# Shaping a nanobody against the toxin RelE

Our target is RelE from Bacteroidota, the toxin of a bacterial toxin–antitoxin module. The site is mostly one helix, with a mix of acidic and hydrophobic side chains, plus the strands beside it.

Here is the target: MSYKIETIPVFDKQVKKLSKKHTSFKDDLTELALSLNEVPTQGIPLGNDCYKIRMAITSKGKGKSKGARLITHIYFSGEIIYMLYVFDKSEIENISPKKIKELLSYISR

And here is the starting nanobody: QVQLQESGGGLVQAGGSLRLSCAASGSIGPIYLMGWYRQAPGKQRELVAHSLRRSSPYYADSVKGRFTISRDNAKNTVYLQMNSLKPEDTAVYYCNAKTAPDLRDFQSYWGQGTQVTVSS

The predicted pose of the binder on its target:
Amino acid sequence: MSYKIETIPVFDKQVKKLSKKHTSFKDDLTELALSLNEVPTQGIPLGNDCYKIRMAITSKGKGKSKGARLITHIYFSGEIIYMLYVFDKSEIENISPKKIKELLSYISR
Amino acid sequence: QVQLQESGGGLVQAGGSLRLSCAASGSIGPIYLMGWYRQAPGKQRELVAHSLRRSSPYYADSVKGRFTISRDNAKNTVYLQMNSLKPEDTAVYYCNAKTAPDLRDFQSYWGQGTQVTVSS
């Protein structure tokens, strides 16, 4: 059983930014997305069926703790994983609950 | 578009070894995942192992410690070294490759399958 991946425009903008900055980023994200396709619930729960997942940025030569964070929302009944946001941990310390609610408003349901 | 050529199946006695190979051709973009599934008669197809380009491989619990997946990214070829084979490993083994032209649209390709038979 595999979940479909969906994105929102805010996420797509972040992917473009990070891909320009880090040569490995798009490949690293794609590998994590394939893992999520097989195992959708990963990372630390944030409430509202959202999760924060640590991801290495391979071209930085650092581990997952110094890499990126991916914010997902899982729509279990529809078997969809929404990729809401991704950020470099070195540039942003954390993401606020208010920001998460804002990101969720982009999902039309 | 992506064609998969499998080889290495056959008949072996319990405790023996086999090495499966699968070469992919025709891909325009990267093949992010290559792996092996198996299907025994009357059973559902199950994941055996998969290899990503950079991350650690995955193994099903039933084969962990006995099977080793490896990958040559330059040749788009995946290998499955199967050691300490048991009769319950008897199945048709299918190569699988996944591409990702878009994060929202993974494409999956399958080989024709190669029979592995383990006699007691």
């Amino acid at each position: 059983m595999s979940y479909k991946i969906e994105t929102i425009p805010v996420f797509d903008k972040q992917v473009k930014k990070l891909s320009k900055k880090h040569t490995s980023f798009k490949d690293d994200l794609t590998e994590l997305a394939l893992s999520l396709n097989e195992v959708p619930t990963q990372g630390i729960p944030l409430g509202n069926d959202c999760y924060k997942i640590r991801m290495a940025i391979t071209s930085k030569g650092k581990g997952k703790s110094k890499g990126a964070r991916l914010i997902t929302h899982i729509y279990f009944s529809g078997e969809i994983i929404y990729m809401l946001y991704v950020f470099d941990k070195s540039e942003i310390e954390n993401i606020s609950p208010k920001k998460i609610k804002e990101l969720l408003s982009y999902i039309s349901r | 578009q992506v064609q998969l050529q499998e080889s290495g199946g056959g008949l072996v006695q319990a405790g023996g070894s086999l090495r499966l190979s699968c070469a992919a051709s025709g891909s325009i973009g990267p093949i992010y995942l290559m792996g092996w599934y198996r299907q025994a008669p009357g059973k559902q197809r199950e994941l055996v192992a998969h290899s990503l380009r950079r991350s650690s491989p995955y193994y099903a619990d039933s084969v962990k410690g006995r099977f080793t997946i490896s990958r040559d990214n330059a040749k788009n070829t995946v290998y499955l070294q199967m050691n300490s084979l048991k009769p319950e490993d008897t199945a048709v083994y299918y190569c699988n490759a996944k591409t990702a032209p878009d994060l929202r649209d993974f494409q999956s390709y399958w080989g024709q399958g190669t029979q592995v038979t383990v006699s007691s």

Numbering runs sequentially along each chain, with no antibody scheme. Every structure and effect you will meet comes from computation rather than experiment. Each mutant is built on, and compared with, the best so far, which we call the working design.

## 1. F106→W

Versus the starting design, the F106→W mutant is predicted to bind about equally well. In CDR3, F106 lies against the target's I5, A33, L34 and N37. The larger tryptophan keeps all but A33, with no evident benefit, so phenylalanine stays.

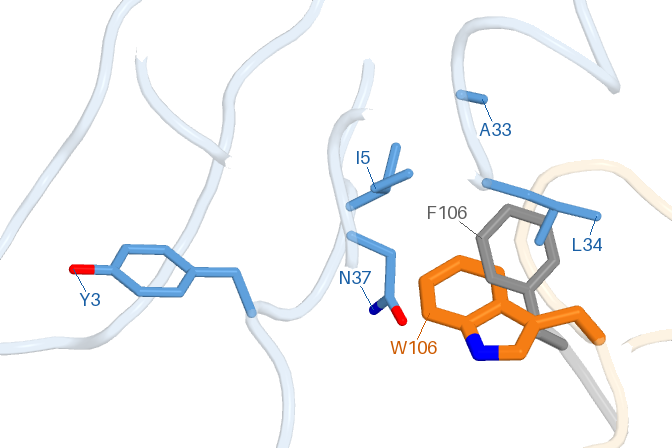
F106→W beside target I5, A33, L34 and N37, with the old side chain gray, the new one orange and target residues blue. The close-ups each come from a single predicted structure, whose polar contacts are dashed; the discussion ignores those that don't recur across predictions.

## 2. S55→A

Computed for S55→A: essentially unaltered binding. This CDR2 serine hydrogen-bonds to target E31 through both side chain and backbone. Alanine retains only the backbone bond, which suggests the hydroxyl adds little. We keep serine.

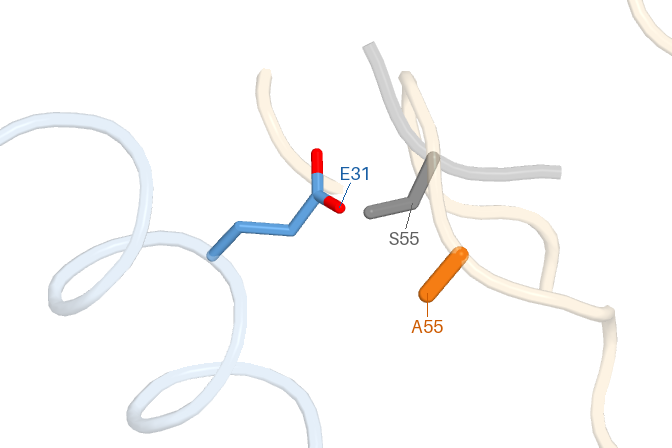
S55→A beside target E31.

## 3. L52→G, R53→F, F106→H

Put L52→G, R53→F and F106→H on the binder, and predicted binding is about flat. In CDR2, glycine hardly reaches target E31, while position 53 keeps its backbone bond to that residue. Histidine gives up target I5 and A33. New contacts, from binder H50 to target S35 and binder A100 to target L34, may compensate. Nothing carries forward.

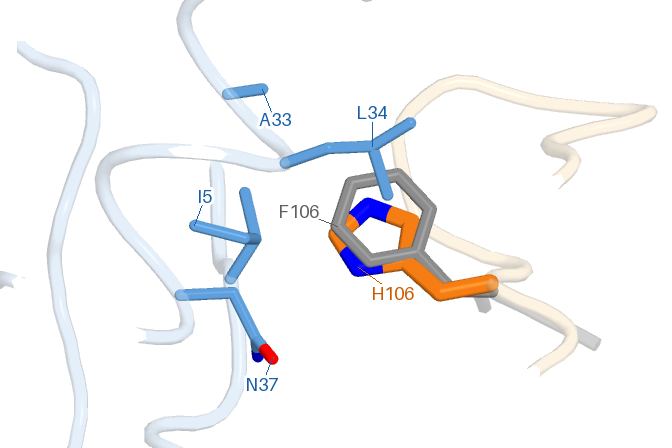
F106→H with target I5, A33, L34 and N37.

## 4. L103→I

In the L103→I mutant, modelled binding is about as strong as in the working design. The CDR3 leucine touches target L29 and T30, and isoleucine adds I5 and A33. The wider reach brings no clear gain, so leucine remains.

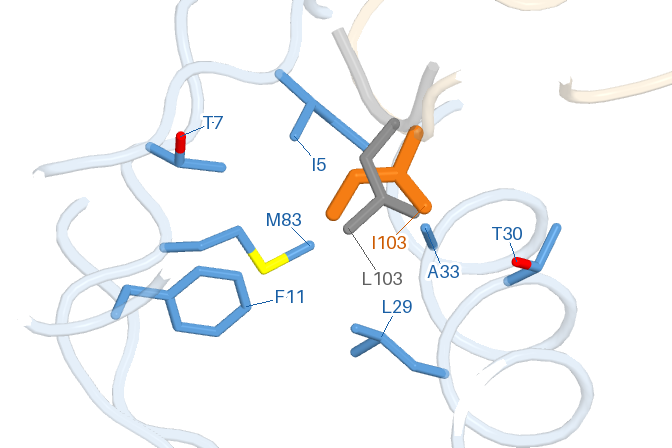
L103→I among target I5, L29, T30 and A33.

## 5. L103→F

With L103→F applied, binding is predicted to be enhanced. The ring keeps target L29 and T30 and extends to I5, T7, F11, A33 and M83. It plausibly fills a largely hydrophobic pocket between helix and strands better than leucine or isoleucine can. Next door, binder R104 gains a salt bridge to target D12. This becomes our working design.

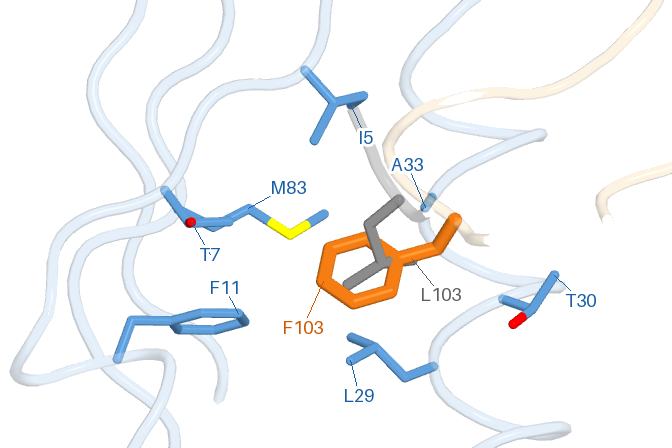
L103→F among target I5, T7, F11, L29, T30, A33 and M83.

## 6. Y32→H, L52→F, F106→W

Now take Y32→H, L52→F and F106→W together: predicted binding goes down. In CDR1, histidine keeps only target L34 of the tyrosine's partners. F52 touches target E31 and S35, as leucine does, and W106 adds target I5. Meanwhile, binder L33 and L47 lose touch with target E38. We can't apportion blame from this mutant, and we set it aside.

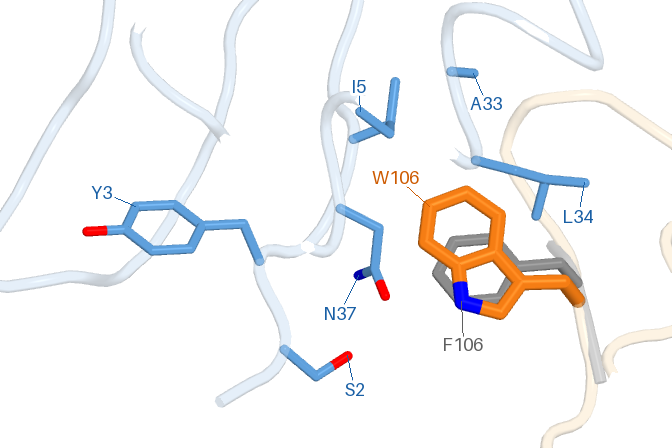
F106→W near target I5, A33, L34 and N37.

## 7. Y32→H

Versus the working design, Y32→H alone is expected to give the stronger binder. That may surprise you, because tyrosine hydrogen-bonds to target D27 and touches T30, E31 and L34, while histidine touches just L34. The benefit may be indirect: binder L52 now reaches target L34, and binder K98 hydrogen-bonds to target N37. We carry H32 forward.

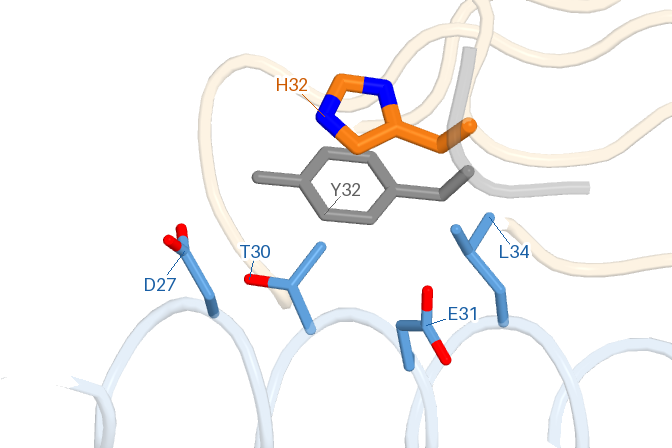
Y32→H with target D27, T30, E31 and L34.

## 8. F106→W

Computed for F106→W on this background: weaker binding. Tryptophan loses target A33, but it does that in the first mutant too, with no net cost. One difference is that binder K98 now has a hydrogen bond to target N37, and losing it may explain the drop. Phenylalanine stays.

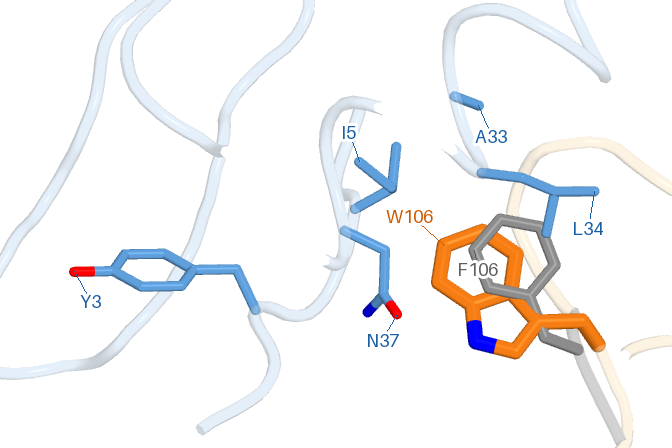
F106→W alongside target Y3, I5, A33, L34 and N37.

## 9. R53→I, R54→N, A100→M

Put R53→I, R54→N and A100→M on the binder, and predicted binding falls far below the working design's. In CDR2, R54 lies along target D27 and E31 and forms a salt bridge with D28. The short, neutral asparagine keeps only a backbone bond to E31, a bond I53 also retains. In CDR3, methionine spreads onto target T30 and A33, while binder F103 loses T30. Removing positive charge from an acidic patch is a plausible cause, though not an isolated one. We discard this mutant.

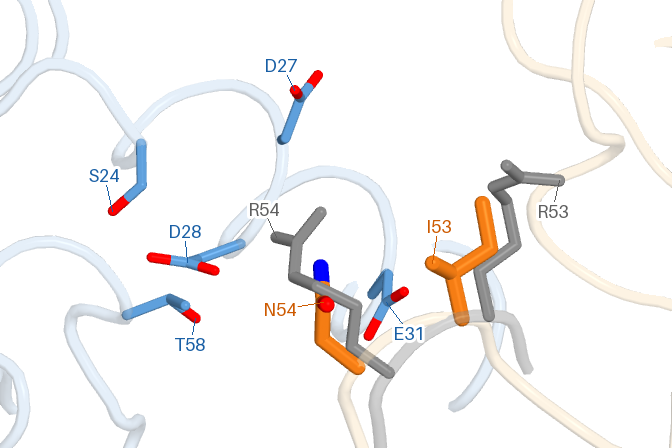
R54→N and R53→I with target D27, D28, E31 and T58.

## 10. R53→I, D102→N, R104→Q

In the mutant carrying R53→I, D102→N and R104→Q, modelled binding is stronger than in the working design. I53 preserves the backbone bond to target E31. In CDR3, N102 just grazes target T30, where aspartate has no lasting contact. Q104 trades arginine's bonds to target T7 and D12 for a hydrogen bond to the backbone of target I5.

All three carry forward and share the credit. Since I53 is acceptable here, suspicion for the previous mutant shifts toward N54 or M100.

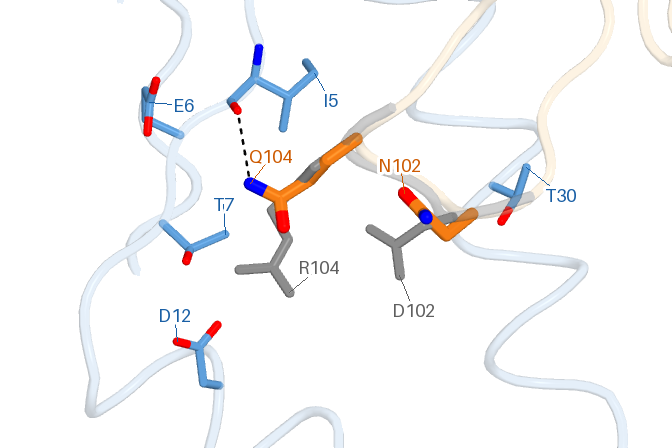
R104→Q and D102→N with target I5, T7, D12 and T30.

## 11. N102→Y

With N102→Y applied, predicted binding is sharply reduced. Tyrosine loses the glancing contact with target T30 and finds no stable partner. Binder R54 and K98 also stop packing against target E31 and E38, respectively. These modest changes don't really explain so large a drop. We keep asparagine.

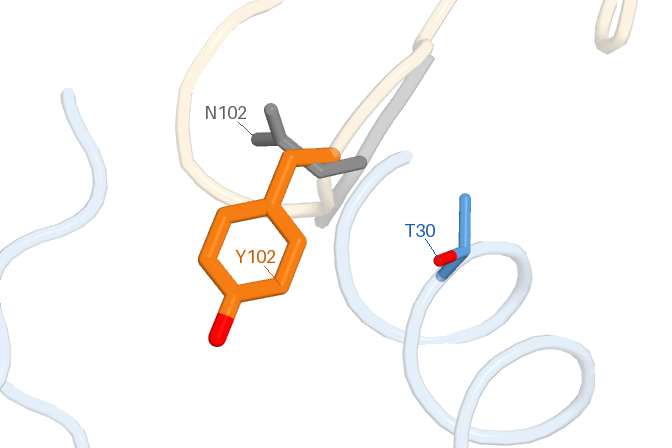
N102→Y near target T30.

## 12. G29→Y, S55→R, F106→W

Next come G29→Y, S55→R and F106→W: computed binding goes down steeply. Position 29, in CDR1, makes no lasting contact either way. R55 gives up serine's side-chain bond to target E31, reaching target L32 and the backbone of the target's own R54. W106 loses target I5 and A33, and binder L52 and A100 leave target L34. The combined bulk may unseat the binder from the helix. None of these is kept.

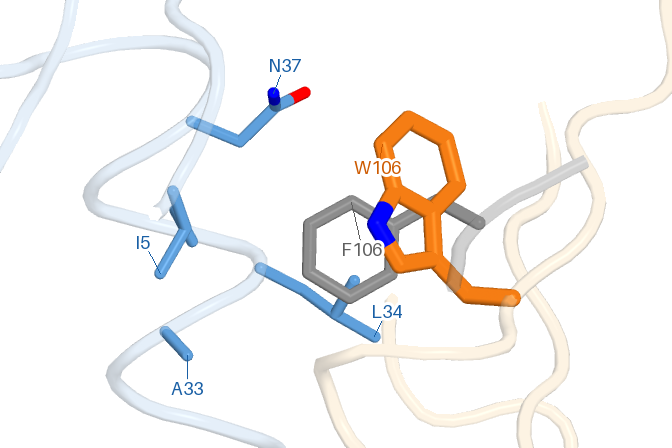
F106→W shown with target I5, A33, L34 and N37.

## 13. L52→P, P101→K, F106→W

Versus the working design, the L52→P, P101→K, F106→W mutant is predicted to be much the weaker binder. P52 loses target L34, W106 loses target I5 and A33, and position 101 remains without a steady partner. Binder L33, L47 and H50 all lose contacts with target E38. Adding one proline and removing another could also reshape both loops. The working design stands.

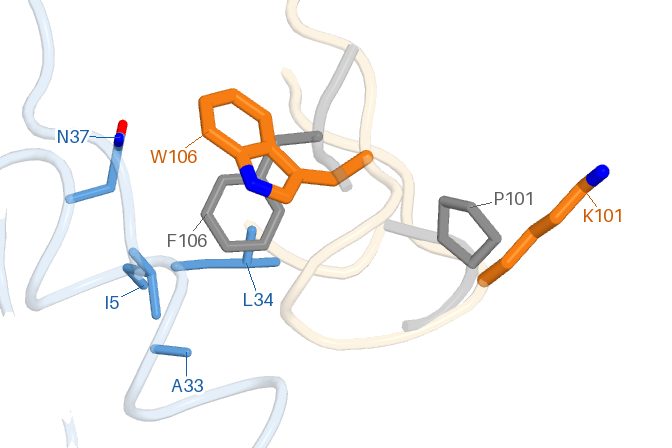
F106→W and P101→K with target I5, A33, L34 and N37.

## 14. L52→F

Computed for L52→F alone: weaker binding. The ring keeps target E31 but exchanges L34 for S35. Binder L33 and L47 come away from target E38, and binder H50 loses its hydrogen bond there. This echoes the sixth mutant and suggests that a ring at 52 disturbs the cluster around E38. Leucine stays.

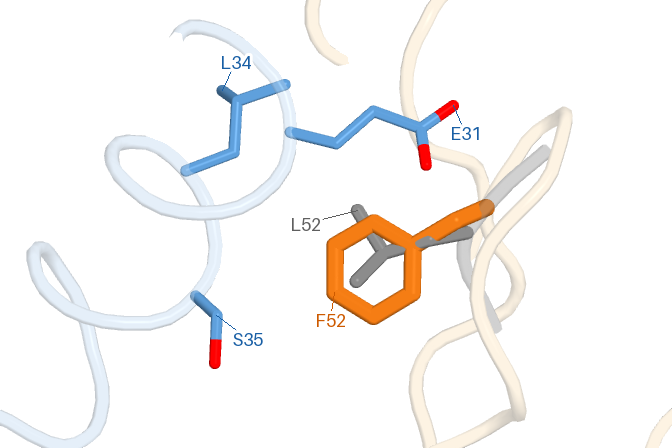
L52→F beside target E31, L34 and S35.

## 15. F106→W

Put F106→W alone on the current working design, and predicted binding is down. As in the eighth mutant, contact with target A33 disappears, along with the hydrogen bond from binder K98 to target N37. The repeat supports the idea that tryptophan is costly when there is such a bond to disrupt. We retain F106.

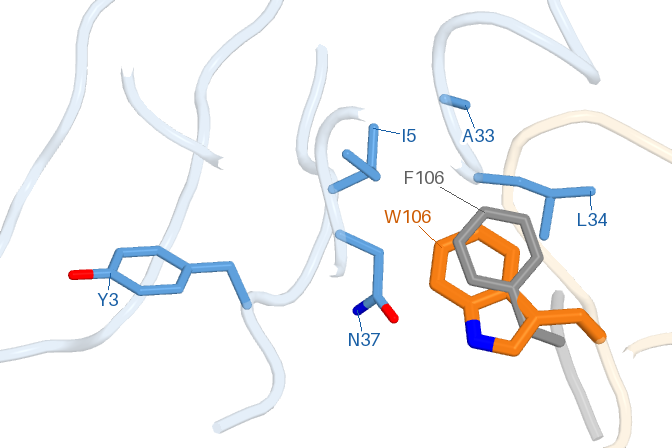
F106→W next to target Y3, I5, A33, L34 and N37.

## 16. I53→N, Y58→F, F103→L

In the mutant carrying I53→N, Y58→F and F103→L, modelled binding is far weaker than in the working design. Both CDR2 mutations preserve their contacts, N53 with target E31 and F58 with target V39. Leucine, however, holds only target F11 and L29, abandoning I5, T7, T30 and M83, and binder Q104 lets go of target I5. An underfilled pocket is the likeliest explanation, though the mutations come together. We adopt none.

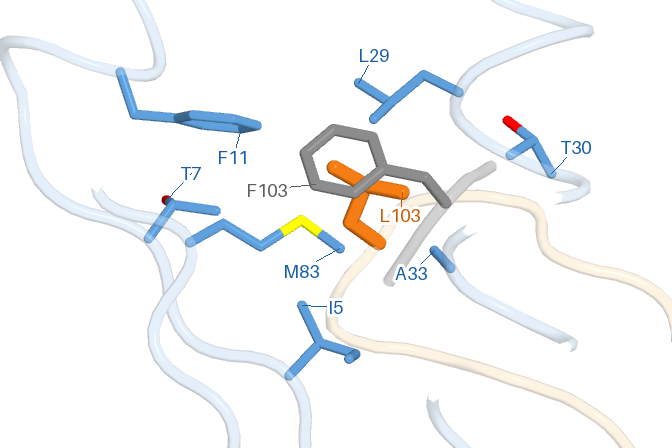
F103→L among target I5, T7, F11, L29, T30 and M83.

## 17. L33→W

With L33→W applied, binding is expected to be reduced. Tryptophan touches the same target residues as this CDR1 leucine, L34 and E38. But binder Y37 and L47, in the framework, lose their packing against E38, and binder H50 loses its hydrogen bond to it. The large ring probably crowds its neighbours, and we keep leucine.

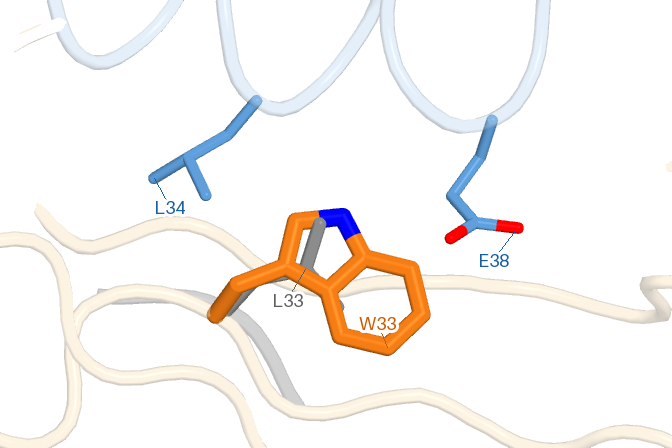
L33→W beside target L34 and E38.

## What this target wants

The best design overall is the tenth mutant, carrying Y32→H, R53→I, D102→N, L103→F and R104→Q. It is predicted to bind far better than the start, with a confidently modelled interface.

Here is its sequence: QVQLQESGGGLVQAGGSLRLSCAASGSIGPIHLMGWYRQAPGKQRELVAHSLIRSSPYYADSVKGRFTISRDNAKNTVYLQMNSLKPEDTAVYYCNAKTAPNFQDFQSYWGQGTQVTVSS

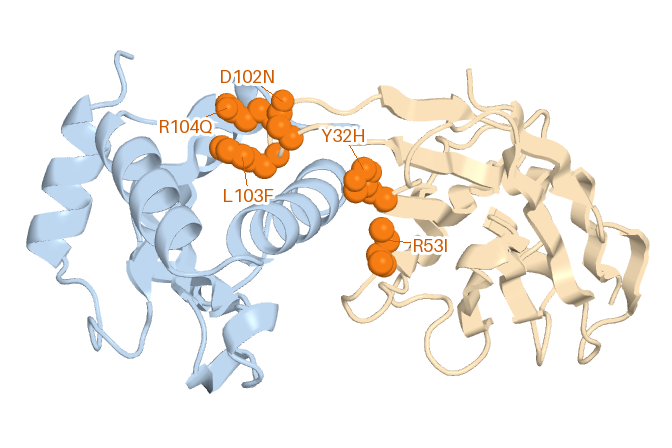
The final complex, with the target pale blue, the binder pale orange and side chains that differ from the start as orange spheres.

So what do the predictions favor? First, phenylalanine at binder position 103, in the pocket lined by target I5, F11, L29 and M83, and another at 106, over target A33 and L34.

Second, they favor partners for the helix's acidic residues. Binder R54 pairs with target D28, while the backbone of binder residues 53 to 55 holds target E31, leaving some side-chain freedom at 53 and 55. Around target E38, binder L33, Y37, L47, H50 and the positive K98 form a cluster worth preserving.

Third, they favor histidine over tyrosine at binder position 32 and, as a set with I53, neutral amides at 102 and 104.

On the binder, the predictions argue against shrinking F103 or replacing R54, though those losses appear only in combined mutants. They also discourage extra bulk: tryptophan at 33 or 106, phenylalanine at 52 and tyrosine at 102. Each comes with contacts lost elsewhere, so when you enlarge a side chain, check what happens to its neighbours.